# Nanobody mutations against a DUF4143 domain-containing protein

The target was a bacterial DUF4143 domain-containing protein.

Target sequence: MNPKKVYCVDNGVVFVTSPSFTRDEGRRLENMVFAELRRRYSEIFYYNENRKECDFIVVRNSVPQLAIQVCYALTAENRKREVDGLLDALSFFKMGHGLILTYNQHDKFSVGDKTIEALPVSEYFKD

Starting nanobody, numbered sequentially: QVQLAESGGGLVQPGGSLRLSCSASGGYFHLFTMGWYRQAPGKQRELVASIGIGSSGNTNYADSVKGRFTISRDNVEKRVYLEMNNLKPEDTAVYYCNAEKLSSEYWGQGTQVTVSS

Folding the sequences together gives this model.
């Protein structure tokens, strides 16, 4: 059984690859979330294993704290991919609660012992 | 916003135990990383323990308290606890509850813990 890969990056520029403003709504939202995370946290990783992706894993003192997908809109076409990627990351890092930050959608549900919660980026950043 | 209130401090003999409690009002409690900090007279405030979001958030402890202190949270009652065992005079401080989410941070008013013969 091969262990899942974790990218270690001191510099978030590699993961985000956002040189400037883009017209892609999803990429723009992801860049905004990354900028906010960098102001608080120094260890932010991109999770990618066997085509299962999670945009941000936040680690502090070698302890995983947050697992975050950023998704402008959850649709019938992308929901399985976004949720499966987040679940795989939660399992790998032994976390129980994962976030999907969206433009304006709310949802909350469980898969096994994991909780997946979707909420707007604006609400997450508020207070 | 979020308001935090600590309780459970007091005077205790070395080797004794205390349980601190922090109640929260407002906000989405389960989405905050919760923590306990302490400040002794003449010293800087330091992290004691923190616990991540959700019902099974990852914990982090200062080296000086590992094995003696345990942080936990109850998201239904919106409370965070610090179980402090085998207390030492060096643990004497004002203990503060902290809630943080990205760039937002909130503090309680603090509760005094004094460990003395």
């Amino acid at each position: 059984m091969n262990p899942k890969k974790v990218y270690c990056v001191d510099n978030g520029v590699v993961f985000v690859t956002s040189p400037s403003f883009t017209r892609d709504e999803g990429r723009r939202l992801e860049n905004m979330v990354f900028a906010e995370l960098r102001r608080r946290y120094s260890e932010i990783f991109y999770y990618n294993e066997n085509r299962k992706e999670c945009d941000f894993i936040v680690v502090r003192n070698s302890v995983p704290q947050l697992a975050i997908q950023v998704c402008y809109a959850l649709t019938a076409e992308n929901r399985k991919r976004e949720v499966d990627g987040l679940l795989d990351a939660l399992s790998f890092f032994k976390m129980g609660h994962g976030l999907i930050l969206t433009y304006n959608q709310h949802d909350k549900f469980s898969v096994g012992d994991k909780t997946i919660e979707a909420l707007p980026v604006s609400e997450y950043f508020k207070d | 916003q979020v308001q935090l209130a600590e309780s459970g401090g007091g005077l205790v003999q070395p080797g004794g135990s205390l349980r601190l409690s922090c109640s929260a009002s407002g906000g989405y409690f389960h989405l905050f990383t919760m923590g306990w900090y302490r400040q002794a007279p003449g010293k800087q405030r330091e992290l004691v323990a923190s616990i991540g979001i959700g019902s099974s958030g990852n914990t982090n402890y200062a080296d000086s308290v590992k094995g003696r202190f345990t942080i936990s949270r109850d998201n239904v009652e919106k409370r965070v606890y610090l179980e402090m065992n085998n207390l030492k005079p060096e643990d004497t401080a004002v203990y503060y509850c902290n809630a943080e989410k990205l760039s937002s941070e909130y503090w309680g008013q603090g509760t005094q813990v004094t460990v003395s013969s």

All structures and binding changes were computed rather than measured, and reflect how a prediction judged each variant's interface.

## 1. N58W

The nanobody's N58, in CDR2, rested on target V63 and hydrogen-bonded to the backbone of P64. With tryptophan there, the modelled interface improved, and this variant became the reference for further mutations. W58 kept both contacts and also covered target Q65, so its broad ring probably buried more surface.

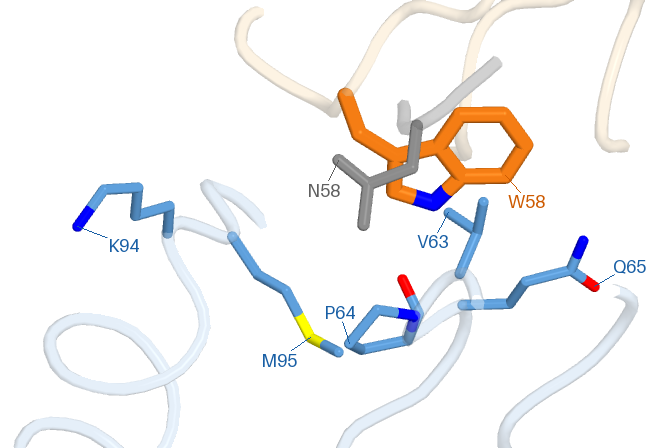
N58W beside target V63, P64 and Q65, with the old side chain gray, the new one orange and target residues blue. The close-ups each come from a single predicted structure, whose polar contacts are dashed; the text counts only contacts that most of the models share.

## 2. T33I

In CDR1, isoleucine replaced T33, which had no consistent contact with the target. The mutation was expected to enhance affinity and joined N58W in the reference. I33 lay against target Q65 and L66, suggesting that a larger, nonpolar side chain filled unused space. The nanobody's S55 also gained hydrogen bonds to target H97 and T115.

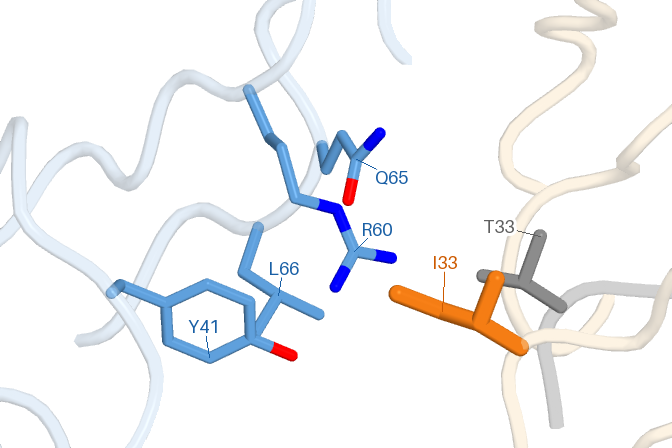
T33I with target Y41, R60, Q65 and L66.

## 3. I53L

I53 of CDR2 sat on target L66, H97 and L99. Changing it to leucine made the modelled interface deteriorate. L53 touched the same residues, but its neighbours S55 and S56 lost hydrogen bonds to the target, so the different branching may have nudged the loop.

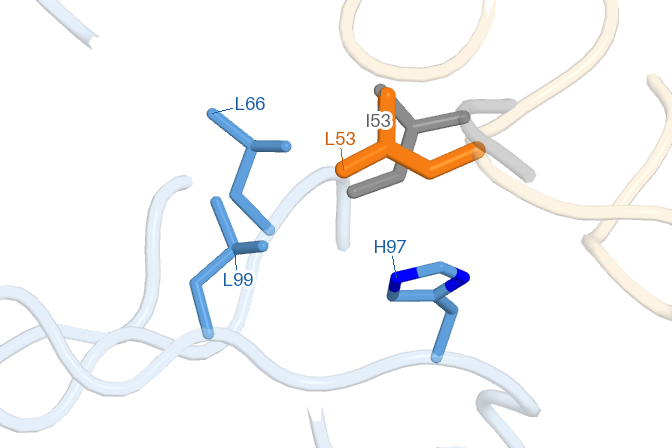
I53L with target L66, H97 and L99.

## 4. S55R

S55 in CDR2 hydrogen-bonded to target T115 and, through its own backbone, to H97. Arginine in its place was expected to reduce affinity sharply. R55 gave up both bonds and reached target D113 instead, probably because it was too long for the serine's site. In CDR3, E100 also lost its hold on target R40 and Y41.

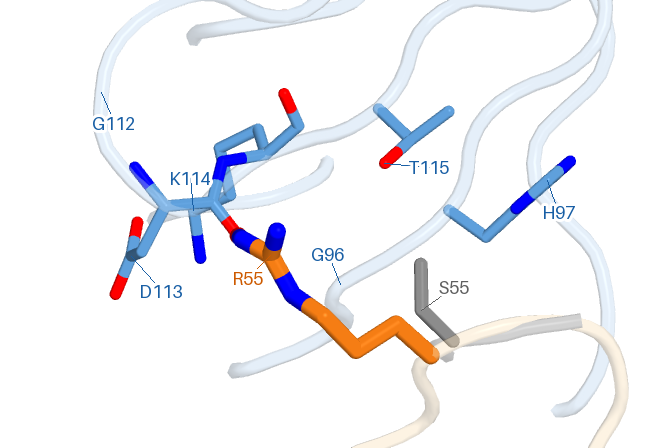
S55R with target H97, D113 and T115.

## 5. S55F

The same serine, bonded to target H97 and T115, next became phenylalanine. The modelled interface deteriorated. F55 retained the backbone bond to H97 and leaned on T115, but ring packing apparently did not make up for the hydroxyl's hydrogen bond.

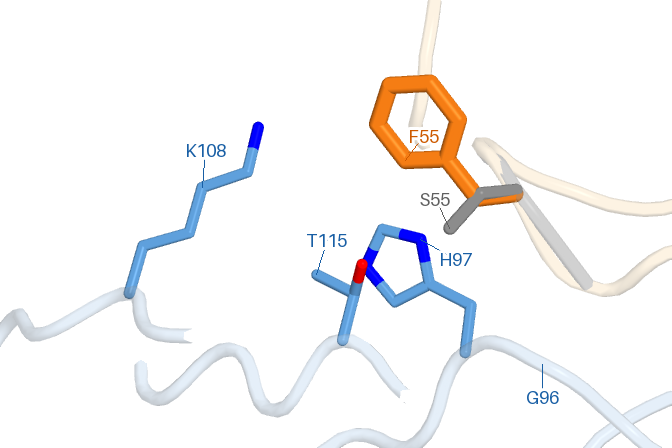
S55F with target H97 and T115.

## 6. S55G

Glycine removed the side chain of S55, the partner of target H97 and T115. A large drop in affinity was predicted. G55 only grazed target G96 and H97, with neither hydrogen bond left. Together, the substitutions at this position suggested a need for a small polar group.

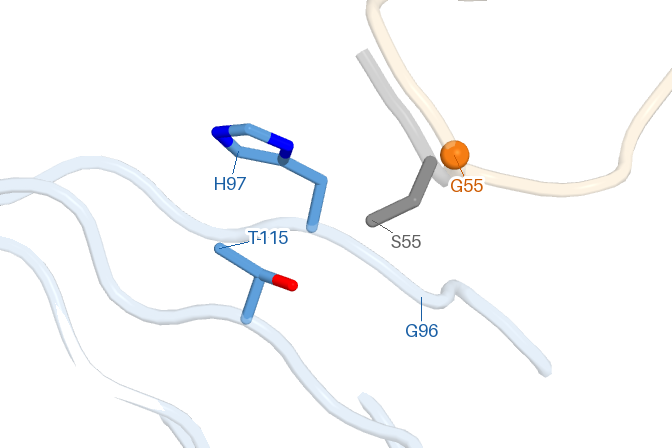
S55G with target G96, H97 and T115.

## 7. I33L

The nanobody's I33, lying against target Q65 and L66, was changed to leucine. The modelled interface deteriorated markedly. L33 kept those partners, yet in CDR2 S55 lost its hydrogen bonds and W58 switched its bond from the backbone of target Q65 to that of P64. Isoleucine's shape may have helped to seat the adjacent loop.

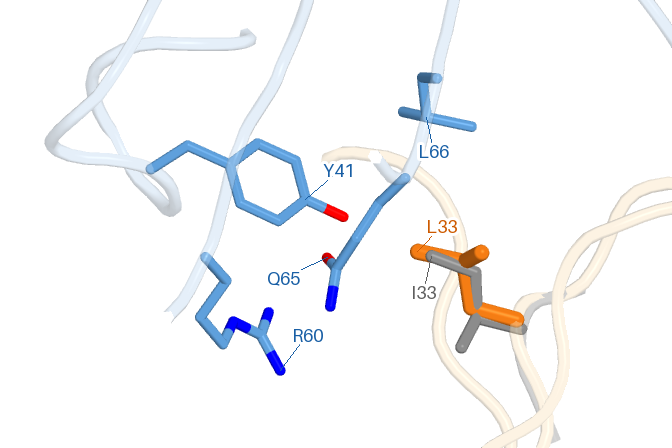
I33L with target Q65 and L66.

## 8. K101R

K101 in CDR3 lay along target Y124 and hydrogen-bonded to the backbones of Y124 and K126. Substituting arginine was expected to reduce affinity. R101 kept only the bond to Y124, and CDR2 lost contacts too. Since the charge was unchanged, the bulkier, flat tip was probably the poorer fit.

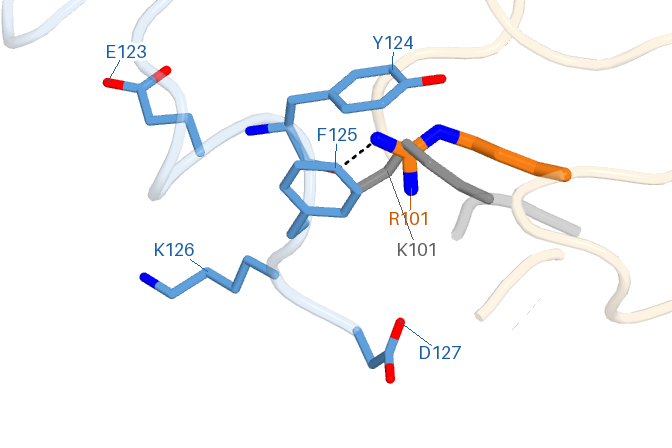
K101R with target Y124 and K126.

## 9. Y106H

Histidine replaced Y106 of CDR3, which touched and hydrogen-bonded to target D127. Predicted affinity was essentially unchanged, and the reference kept tyrosine. H106 still touched D127 without the hydrogen bond, implying that this bond contributed little.

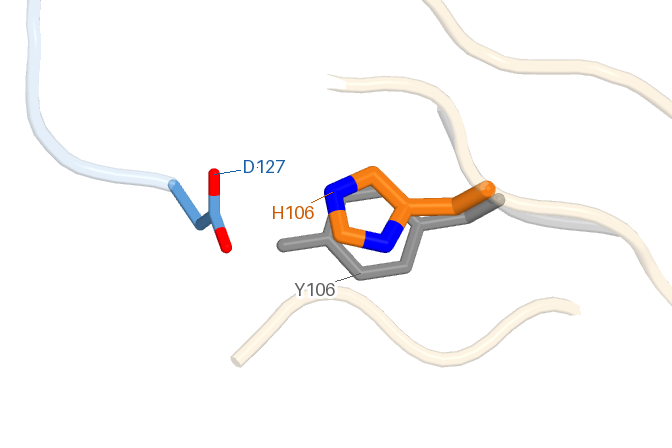
Y106H with target D127.

## 10. S103M

In CDR3, S103 hydrogen-bonded to target E36, touched R39 and bonded through its backbone to R40. With methionine there, the modelled interface deteriorated substantially. M103 lay against target E36 and F125 with neither bond, and the nanobody's E100 lost a salt bridge to R40. A long nonpolar chain seemed ill suited to this charged stretch of helix.

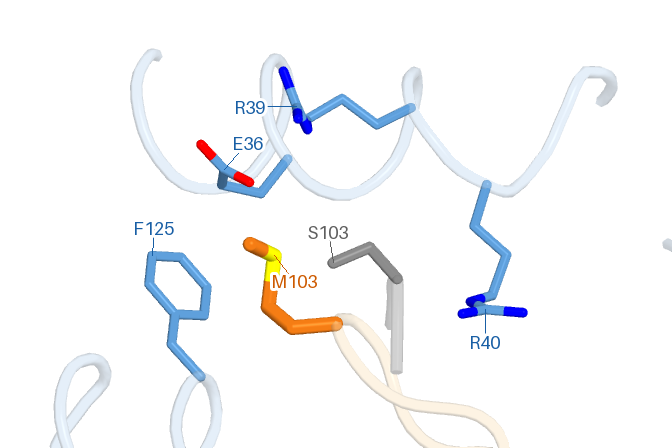
S103M with target E36, R39, R40 and F125.

## 11. W58T

The nanobody's W58 covered target V63 and Q65 and hydrogen-bonded to the Q65 backbone. Shrinking it to threonine was expected to reduce affinity. T58 made only glancing contact, and S55 and S56 in the same loop lost their hydrogen bonds. As in trial 1, the large ring appeared to anchor CDR2.

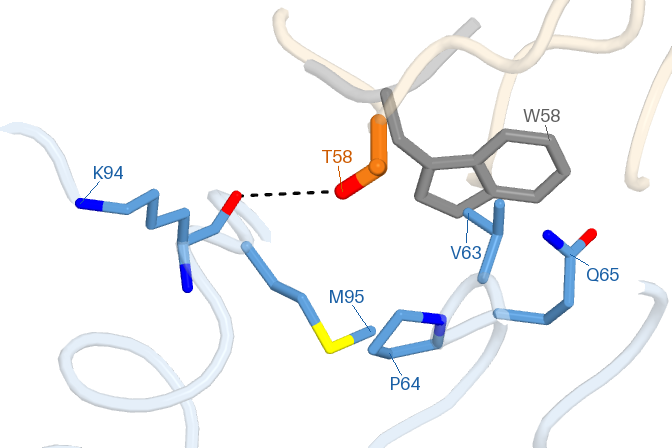
W58T with target V63, P64, Q65, K94 and M95.

## 12. L31V

L31 of CDR1, in contact with target Y124, was shortened to valine. The modelled interface deteriorated severely. The nanobody could no longer be placed reliably, so no new contacts could explain the result. Valine may simply have been too short to reach the tyrosine.

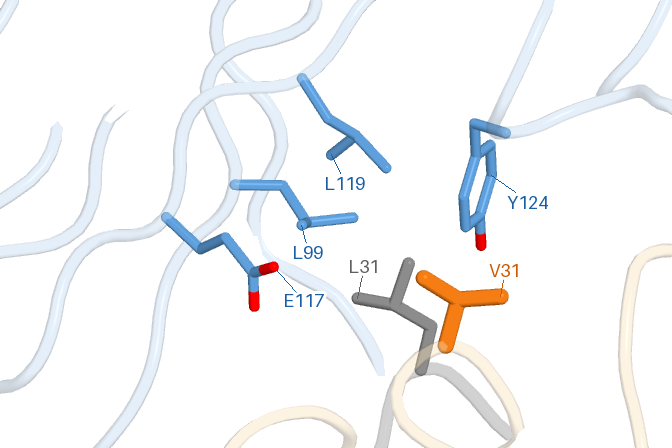
L31V with target L99, L119 and Y124.

## 13. K101P

Proline replaced the nanobody's K101, which rested on target Y124 and bonded to the Y124 and K126 backbones. This was expected to reduce affinity greatly. P101 touched target Y124 and F125, but the nanobody shifted, gaining CDR1 packing and losing CDR2 hydrogen bonds. Proline cannot donate lysine's hydrogen bonds, and its rigid ring may also have reshaped CDR3.

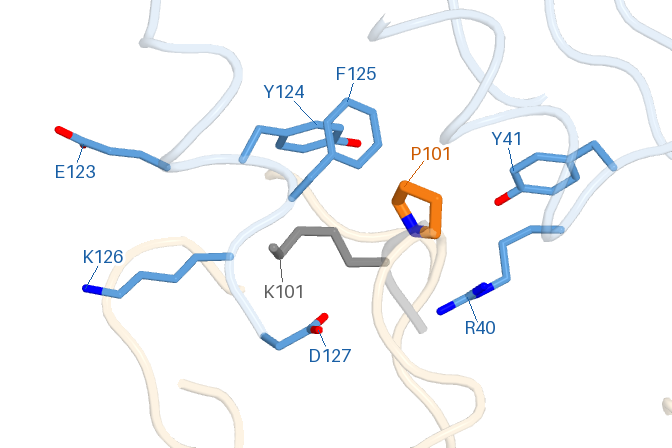
K101P with target Y124, F125 and K126.

## 14. H30E

H30 in CDR1 pressed against target E117 and hydrogen-bonded to it. When it became glutamate, predicted affinity fell steeply. No dependable binding arrangement emerged, plausibly because a hydrogen-bonded pair had turned into two repelling negative charges.

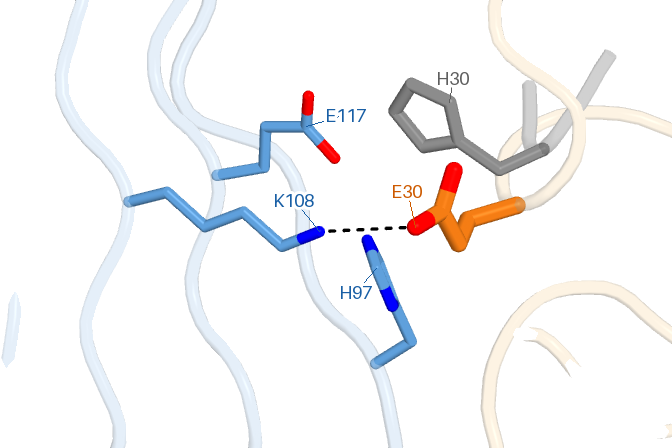
H30E with target H97, K108 and E117.

## 15. E100K

E100 of CDR3 formed salt bridges with target R40 and R60 and a hydrogen bond with Y41. Lysine at this position caused a large deterioration of the modelled interface. The nanobody's placement became uncertain, and the likely cause was a positive charge facing two arginines.

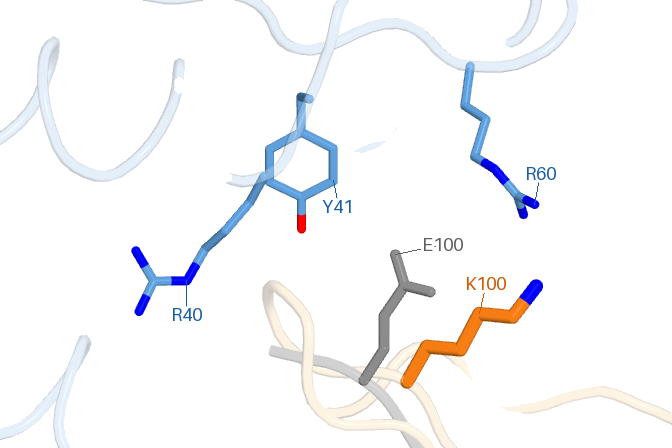
E100K with target R40, Y41 and R60.

## 16. L102G

L102 in CDR3 nestled against target E36, L37, Y124 and F125, with its backbone bonded to R40. Replacing it with glycine was expected to enhance affinity greatly, and the mutation entered the reference. G102 gave up those contacts and formed a backbone hydrogen bond to Y124. The nanobody's K101 gained a bond to the backbone of target E123, and its L31 reached target L119. Less bulk and more backbone freedom probably let the loop settle against this helix.

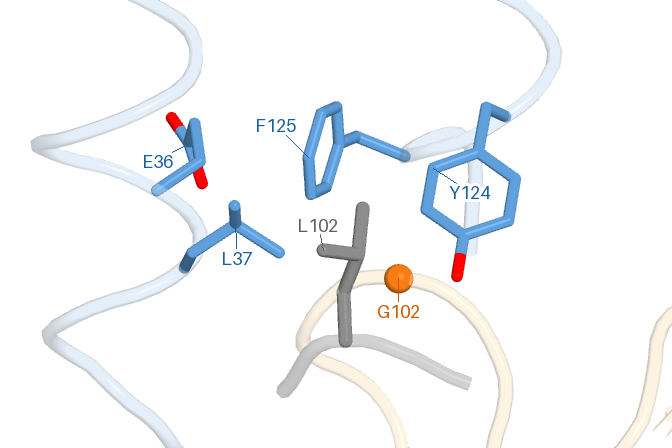
L102G with target E36, L37, Y124 and F125.

## 17. Y28V

Valine replaced Y28 of CDR1, which lay across target L119 and E123 and hydrogen-bonded to E123. The modelled interface deteriorated. V28 made no lasting contact, and the nanobody's L31 also parted from L119. The site apparently suited tyrosine's reach and hydroxyl group.

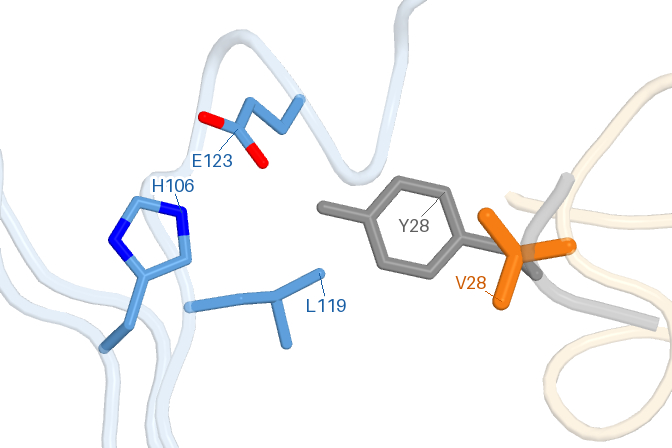
Y28V with target H106, L119 and E123.

## The resulting design

The best design carried T33I, N58W and L102G, and its predicted interface was both confident and much improved over the start.

Final nanobody: QVQLAESGGGLVQPGGSLRLSCSASGGYFHLFIMGWYRQAPGKQRELVASIGIGSSGWTNYADSVKGRFTISRDNVEKRVYLEMNNLKPEDTAVYYCNAEKGSSEYWGQGTQVTVSS

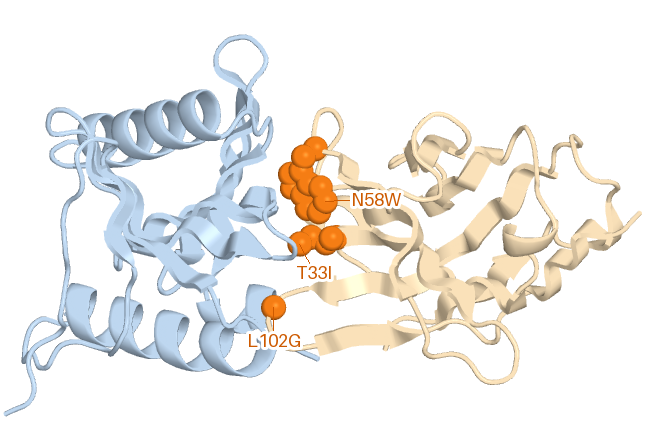
The whole final complex, with the target pale blue, the nanobody pale orange and the side chains that differ from the start as orange spheres.

## What the target wants from a binder

The predictions favored nonpolar cover for the target's strands: the binder's W58 over V63 and Q65, I33 against Q65 and L66, and I53 on L66, H97 and L99. Shape counted, since leucine could not stand in for either isoleucine. In CDR1, they preferred Y28 and L31, both near target L119, to the shorter valine.

Polar positions did best with matched partners: the binder's acidic E100 near target R40 and R60, H30 opposite E117, and K101 at the backbone around Y124. Small, hydrogen-bonding serines were favored at binder positions 55 and 103, and glycine over leucine at 102, while 106 tolerated histidine.

The predictions argued against placing like charges face to face, putting proline at 101, enlarging either serine or removing the side chain of S55, and trimming the aromatic residues at 28 and 58.